Student: How does a small helical binder hold on to a site that mixes greasy patches with lysines and arginines? The target is a zinc/iron-chelating domain-containing protein from Gammaproteobacteria.

Target: MEDKHKPVSKPRPCGDCSLCCDGWVKTNVNGHAIDVGQPCPYSSGHNCTIHESRPEDPCRIFYCGWTEPNSRLPEWMKPSKSGVIVITGRSSWRGRPVDMLVSTGNDIDKRVMNWFQKQALKERRPFVFQSNEQWFGFGPPEFQQGVREKGHLLFEK

Starting minibinder: SNKMIEEMERFLKRLEENPFDFSDEEILRSLDLFEDAIMEMDEEDKKEGTDIYWKIYDVYEKLEN

Computed backbone of the complex, before any changes:
Amino acid sequence: MEDKHKPVSKPRPCGDCSLCCDGWVKTNVNGHAIDVGQPCPYSSGHNCTIHESRPEDPCRIFYCGWTEPNSRLPEWMKPSKSGVIVITGRSSWRGRPVDMLVSTGNDIDKRVMNWFQKQALKERRPFVFQSNEQWFGFGPPEFQQGVREKGHLLFEK
Amino acid sequence: SNKMIEEMERFLKRLEENPFDFSDEEILRSLDLFEDAIMEMDEEDKKEGTDIYWKIYDVYEKLEN
Repeated sequence: MEDKHKPVSKPRPCGDCSLCCDGWVKTNVNGHAIDVGQPCPYSSGHNCTIHESRPEDPCRIFYCGWTEPNSRLPEWMKPSKSGVIVITGRSSWRGRPVDMLVSTGNDIDKRVMNWFQKQALKERRPFVFQSNEQWFGFGPPEFQQGVREKGHLLFEK
Repeated sequence: SNKMIEEMERFLKRLEENPFDFSDEEILRSLDLFEDAIMEMDEEDKKEGTDIYWKIYDVYEKLEN
């Protein structure tokens, strides 16, 4: 039985993690383009130097899957520890949410892959992941084919 | 050869040929058993097992529509 009176849990703080700010998630902050090789000028590599005055869009409204309210990700999956940024809520396939595993310079750690594969099979919930700068799907054959054909489009607004 | 992989392939073939021989509960219960077995496999077999698992699920989902 689910807890029907459970409050929405508060997001976790980024702490020493700055990976989204360091270019692994494409965005724009105060006019600065953020992408691979173009980290946010306000990132120190382990925090945000303007944290208290960071802009609403994208900084205050964006949560990675580890920081988001009601995150189901264990503590060890913090991106600065795991090397993987999990993105939820930006993609769907046939009305089902699709999680995205963004690599941060290396292939996805096997521990993270095994955890996600187990969750995906248990919940019958597909996900996408990066390998060698390409996107692949873990899910039904049609899902896998769609990811091969449309890769990055699953991540656009 | 991995006997669980062979059993999963046989199940998929039976499901595709005679989908109405199975209740939803039978298919879902089988998927739960296959999931447990898949997570015990080595990496090469796991890839093959998950591909078959998802094919079974795809047939199941289409029967629900």

Tutor: It has to cover nonpolar surface without stranding charged groups away from water or a partner. The binder's second and third helices face a target helix bearing L121, a strand bearing F138, and loops bearing R96, R124 and P140. All structures and binding effects here are predictions, and may be mistaken.

Student: What happens with the binder mutations D32Y/W54F?

Tutor: Predicted affinity decreases sharply. D32 forms a salt bridge with the target's R124, while W54 lies against its A120, L121, R124, F138, G139 and P140. Losing the charge or shrinking the ring could each hurt, but the variant has no reliable pose to tell us which.

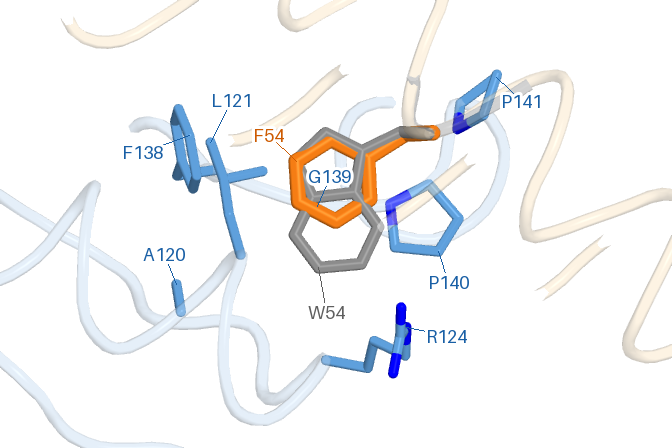
W54F overlaid on the earlier pose near target L121, R124, F138 and P140, with the old side chain gray, the new one orange and target residues blue. Here and below, any dashes link polar atoms that lie close in one sampled model; some don't hold up in repeat predictions, and the text doesn't count them.

Student: And E35R/D51L/Y53H?

Tutor: It scores below the starting design, and its placement is uncertain. E35 rests against the target's L121 and K122, so arginine may meet repulsion. Histidine may be too short for Y53's hydrogen bonds to target R124 and the L121 backbone. D51 only grazes target Q144.

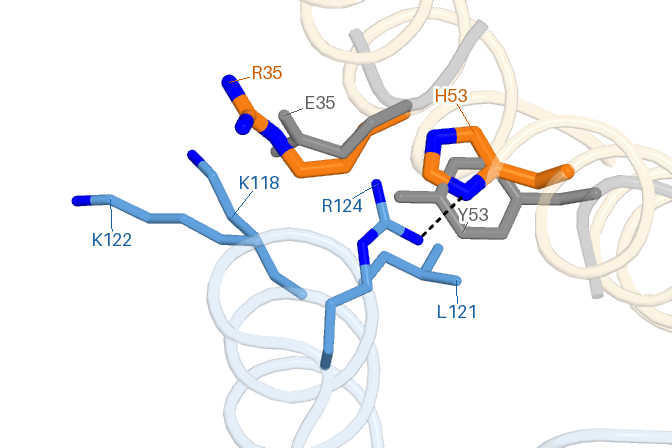
E35R and Y53H with target K118, L121, K122 and R124.

Student: How does L31E/E43W/K55V fare?

Tutor: The calculation disfavors it and settles on no clear pose. The original residues only brush the target: L31 at R124, E43 at K110 and N114, and K55 at P141. Such faint contacts do not explain the decline.

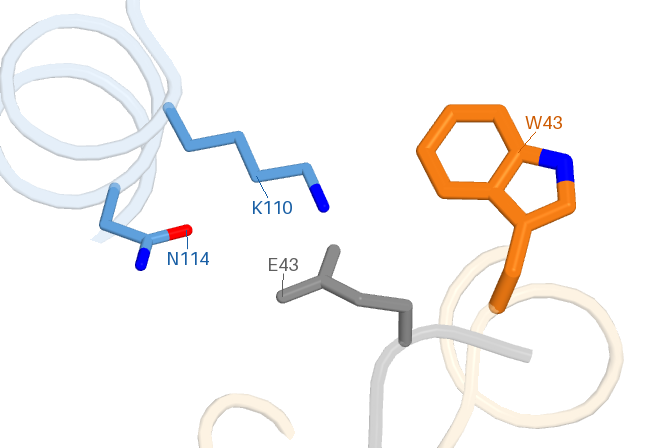
E43W with target K110 and N114.

Student: What about L31Q/E43S?

Tutor: It also ranks lower, without a dependable pose. Both variants remove a leucine that may stabilize the binder and an acid near the target's K110, though neither loss is tested alone. The starting design remains the current lead.

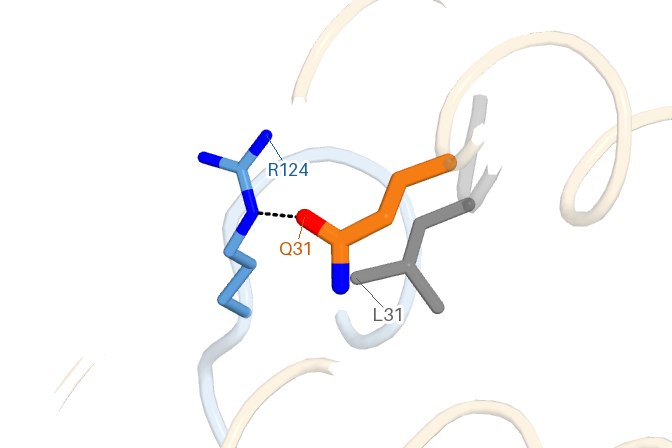
L31Q with target R124.

Student: What does L28E/K46R/Y57V do?

Tutor: Predicted affinity increases, and this becomes the current lead. Position 28 goes from skimming the target's R124 to forming a salt bridge with it, while D32 and Y53 lose their bonds to that arginine. R46 keeps the lysine's hydrogen bond to target N114 and adds Q117, as suits its branched set of donors. V57 retains the tyrosine's contact with R124 but gives up target R96. Elsewhere, E35 pairs with target K122 and W54 leaves F138. No single mutation can take the credit.

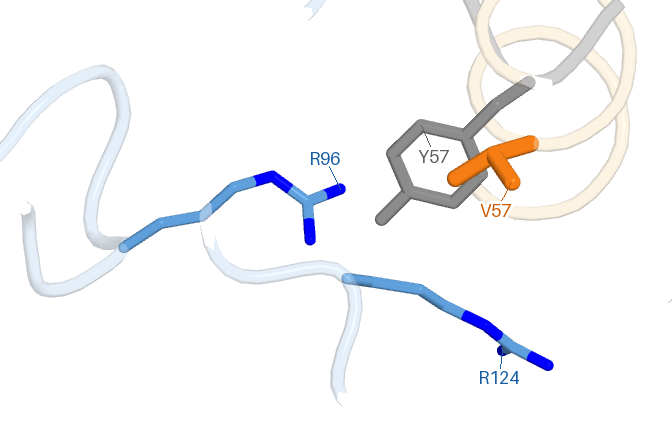
Y57V with target R96 and R124.

Student: Building on that, what about E48I/D58M?

Tutor: The calculation favors it, so both mutations carry forward. D58 hardly reaches the target's R94, whereas M58 settles against its P140, and W54 regains F138. A flexible nonpolar chain plausibly suits the proline ring. Position 48 has no lasting target contact either way, but could contribute indirectly.

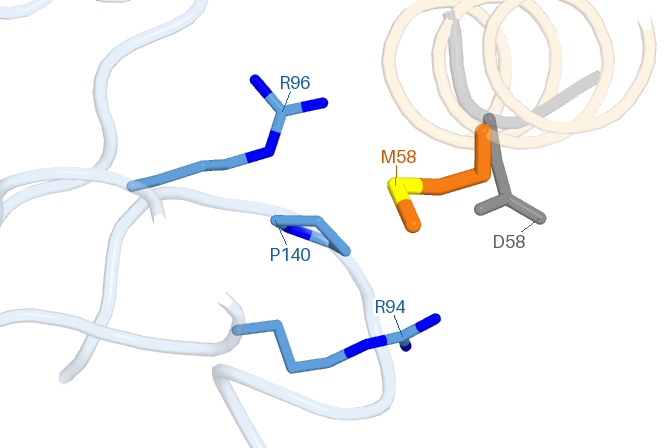
D58M with target R94, R96 and P140.

Student: How does E28D/M39L/Y53F compare?

Tutor: It scores below the current lead. D28 keeps the salt bridge to the target's R124, and L39 still meets its K118. F53 still touches target L121 but lacks the hydroxyl that bonds to its backbone, which may be the cost.

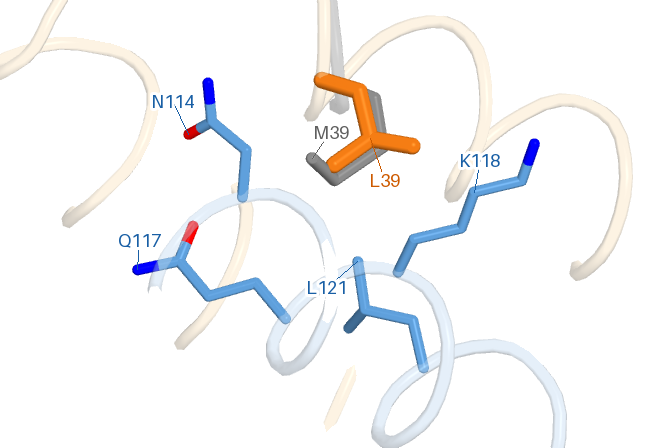
M39L with target N114, Q117, K118 and L121.

Student: And L31N/Y53F?

Tutor: By the model, it is less likely to bind. Position 31 stays at the fringe of the target's R124, and the bond to the L121 backbone disappears again. That strengthens the suspicion against phenylalanine, without isolating it.

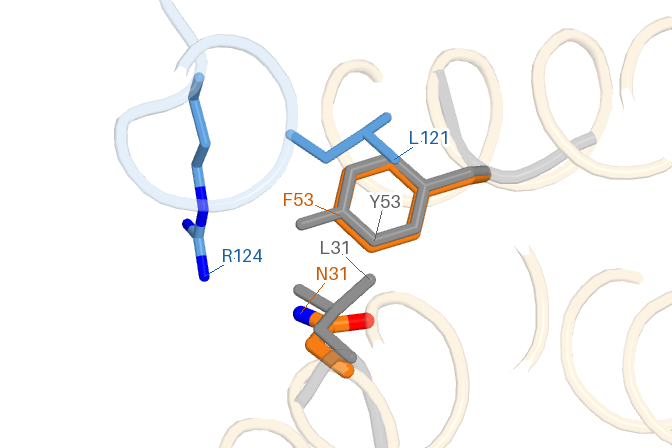
Y53F and L31N with target L121 and R124.

Student: What comes of L31T/M39V/E61L?

Tutor: It ranks far lower, with no trustworthy pose. Leucine cannot keep E61's salt bridge to the target's R96, and valine has less reach toward its K118 than methionine. Threonine, replacing the peripheral L31, is also a poorer helix former, as is valine. Any of these could matter.

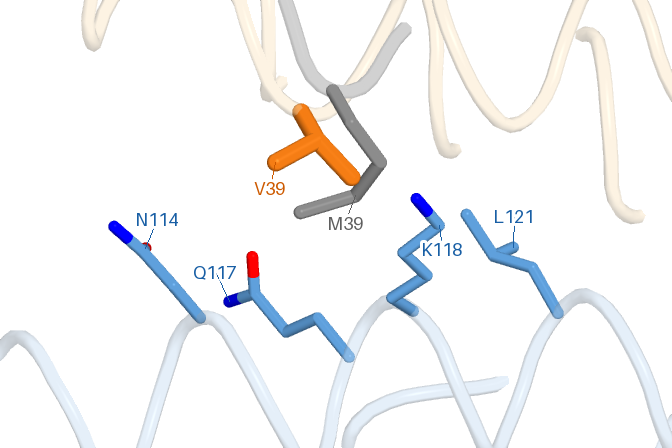
M39V with target N114, Q117, K118 and L121.

Student: What about E35Q/R46N/V57Q?

Tutor: The calculation strongly disfavors it. Q35 trades the salt bridge with the target's K122 for a hydrogen bond to its K118 backbone, and Q57 adds one to its R124. The short N46 loses the bonds to target N114 and Q117. W54's contacts shift, and I38 leaves target L121. The new hydrogen bonds apparently fail to offset the losses.

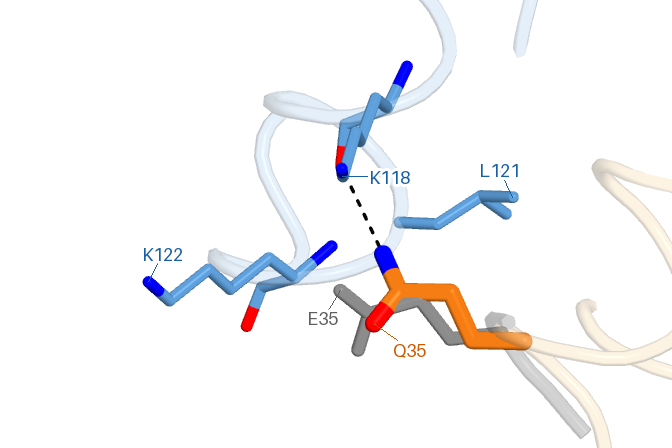
E35Q with target K118, L121 and K122.

Student: And T50A/K55M/E61D?

Tutor: This variant scores above the current lead and replaces it. A50 keeps the threonine's contact with the target's F138 but releases L121, while W54 gains target A120 and L121. Perhaps the smaller neighbor lets the tryptophan settle. M55 meets target P141 as lysine does, without bringing a charge, and D61 preserves the salt bridge to target R96. Their separate contributions are unknown.

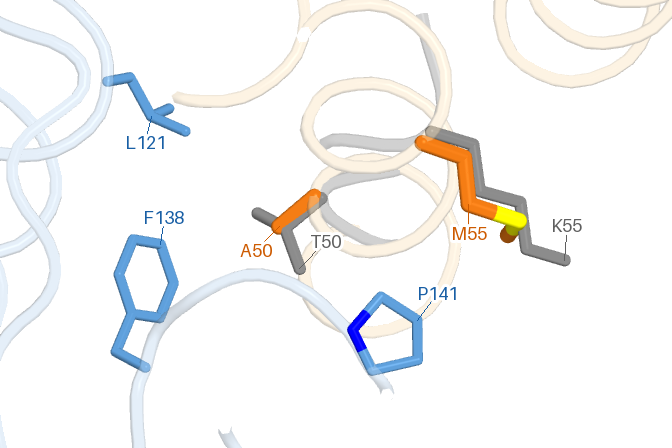
T50A and K55M with target L121, F138 and P141.

Student: What is the effect of E28N/I38V?

Tutor: Predicted affinity is about the same, so the current lead stays. N28 hydrogen-bonds to the target's R124 in place of the salt bridge. V38 still touches target L121, and M39 joins it, possibly compensating for the smaller side chain.

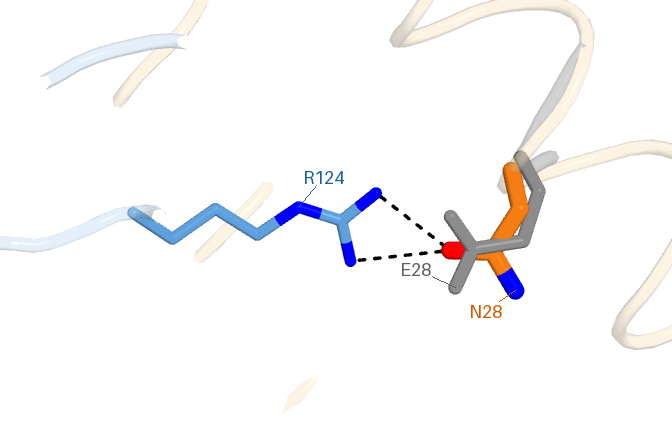
E28N with target R124.

Student: How about E35L/A50Y/D61N?

Tutor: By the model, it is much less likely to bind, and its pose is unresolved. Tyrosine may crowd the spot where A50 meets the target's F138. Asparagine removes the charge paired with target R96, and leucine removes the acid beside target L121 and K122.

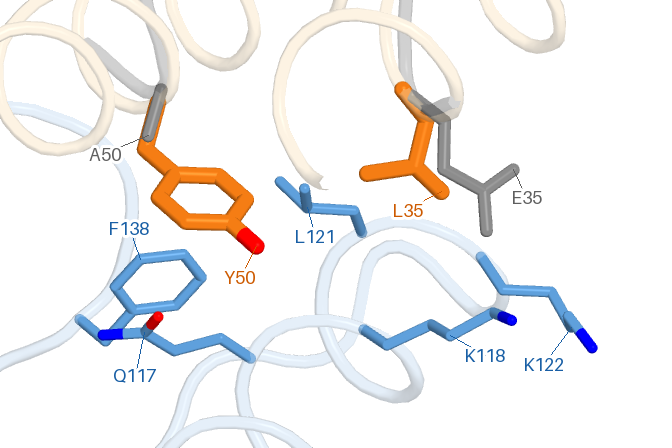
E35L and A50Y overlaid on the earlier pose, with target K118, L121, K122 and F138.

Student: And A50W/W54Q?

Tutor: Predicted affinity decreases steeply, and no convincing pose emerges. W54 spans the target's A120, L121, R124, R125, P126, G139 and P140, a surface glutamine is unlikely to cover. A tryptophan at 50 does not rescue it and may collide with target F138.

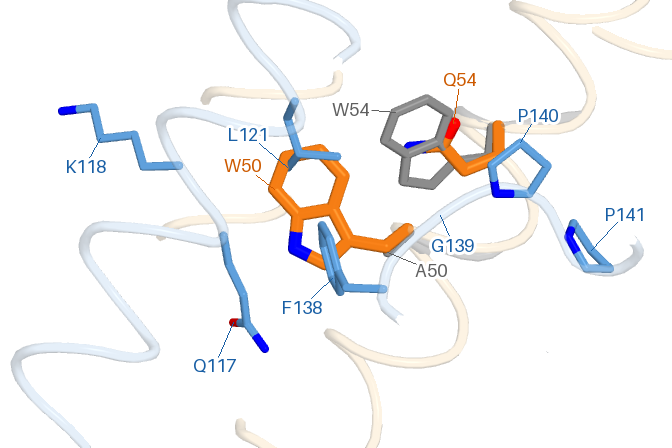
W54Q and A50W overlaid on the earlier pose, with target L121, F138, G139 and P140.

Student: What does R46F/A50G give?

Tutor: It scores far below the current lead and cannot be placed reliably. Phenylalanine cannot supply R46's hydrogen bonds to the target's N114 and Q117. Glycine removes the methyl that touches target F138 and may loosen the helix.

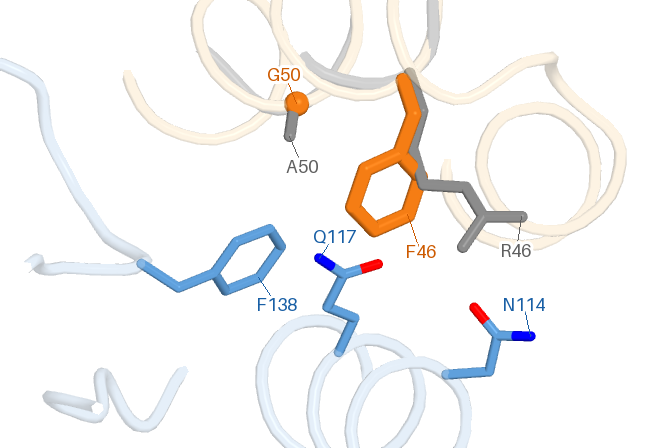
R46F and A50G overlaid on the earlier pose, with target N114, Q117 and F138.

Student: What about E43D/Y53W?

Tutor: It ranks about level and is not kept. D43 preserves the salt bridge that E43 now makes with the target's K110. W53 loses the bond to the target's L121 backbone but touches both L121 and R124, so a broader ring may compensate where phenylalanine cannot. M39 also gains L121, while W54 loses A120 and L121.

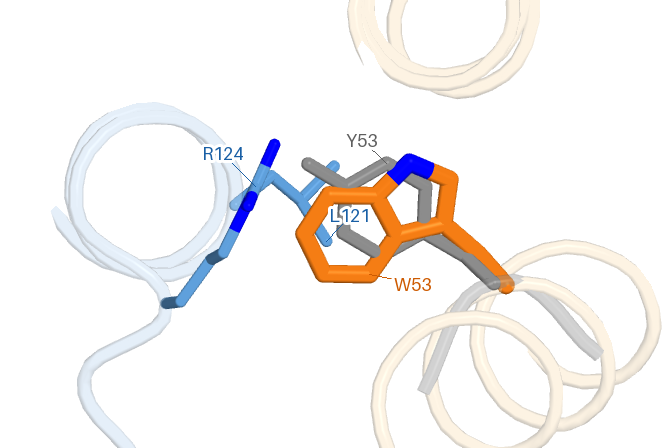
Y53W with target L121 and R124.

Student: And E28V/E35P?

Tutor: The calculation has no real preference, so the current lead stands. V28 loses steady contact with the target's R124, suggesting that this salt bridge is dispensable. Proline often disrupts helices, yet P35 keeps the contacts with target L121 and K122. The binder's D36 pairs with K122 and M39 reaches L121, which may cushion the change.

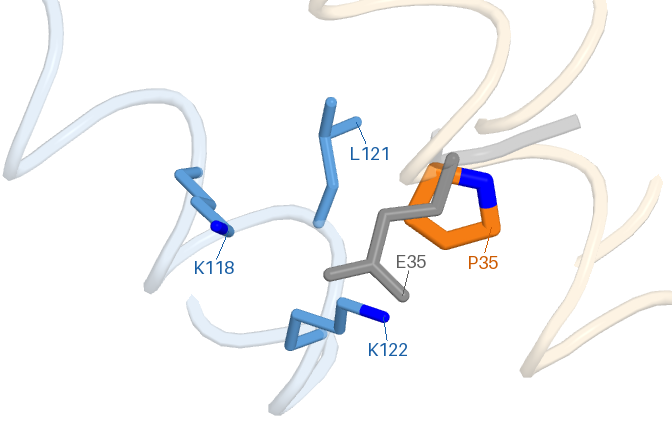
E35P with target K118, L121 and K122.

Student: Which design comes out best overall?

Tutor: The one carrying L28E/K46R/E48I/T50A/K55M/Y57V/D58M/E61D. It ranks far higher than the start, with a confidently predicted interface.

Final minibinder: SNKMIEEMERFLKRLEENPFDFSDEEIERSLDLFEDAIMEMDEEDRKIGADIYWMIVMVYDKLEN

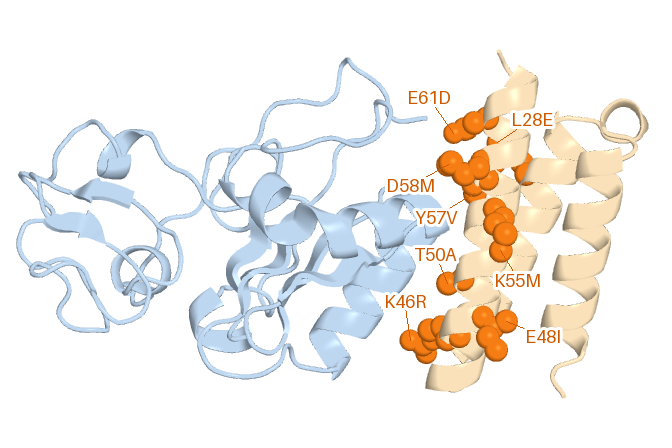
The final complex, with the target pale blue, the binder pale orange and side chains differing from the start as orange spheres.

Student: So what does this target want from a binder?

Tutor: The predictions favor a nonpolar center built around the binder's W54, set between the target's L121, R124 and P140. Beside it they favor a small alanine at 50 against target F138, methionines at 55 and 58 against target P141, P140 and W93, and valine at 57 against R124. Binder I38 and Y53 cover L121, with tyrosine also bonding to its backbone, though valine at 38 and tryptophan at 53 appear tolerated. M39 lies along the target helix near K118.

Around the rim, they favor a long hydrogen-bond donor at 46 for target N114 and Q117, and acids at 43 and 61 for target K110 and R96. Binder D51 bonds to target Q144, while the acids at 28 and 35 seem replaceable in some combinations.

The calculation disfavors variants that shrink W54, put a large ring or glycine at 50, use phenylalanine or histidine at 53, or replace R46 with asparagine or phenylalanine. The same goes for those that remove the charge at 43 or 61, or make L31 polar. Every mutation comes with others, so each of these preferences is an inference.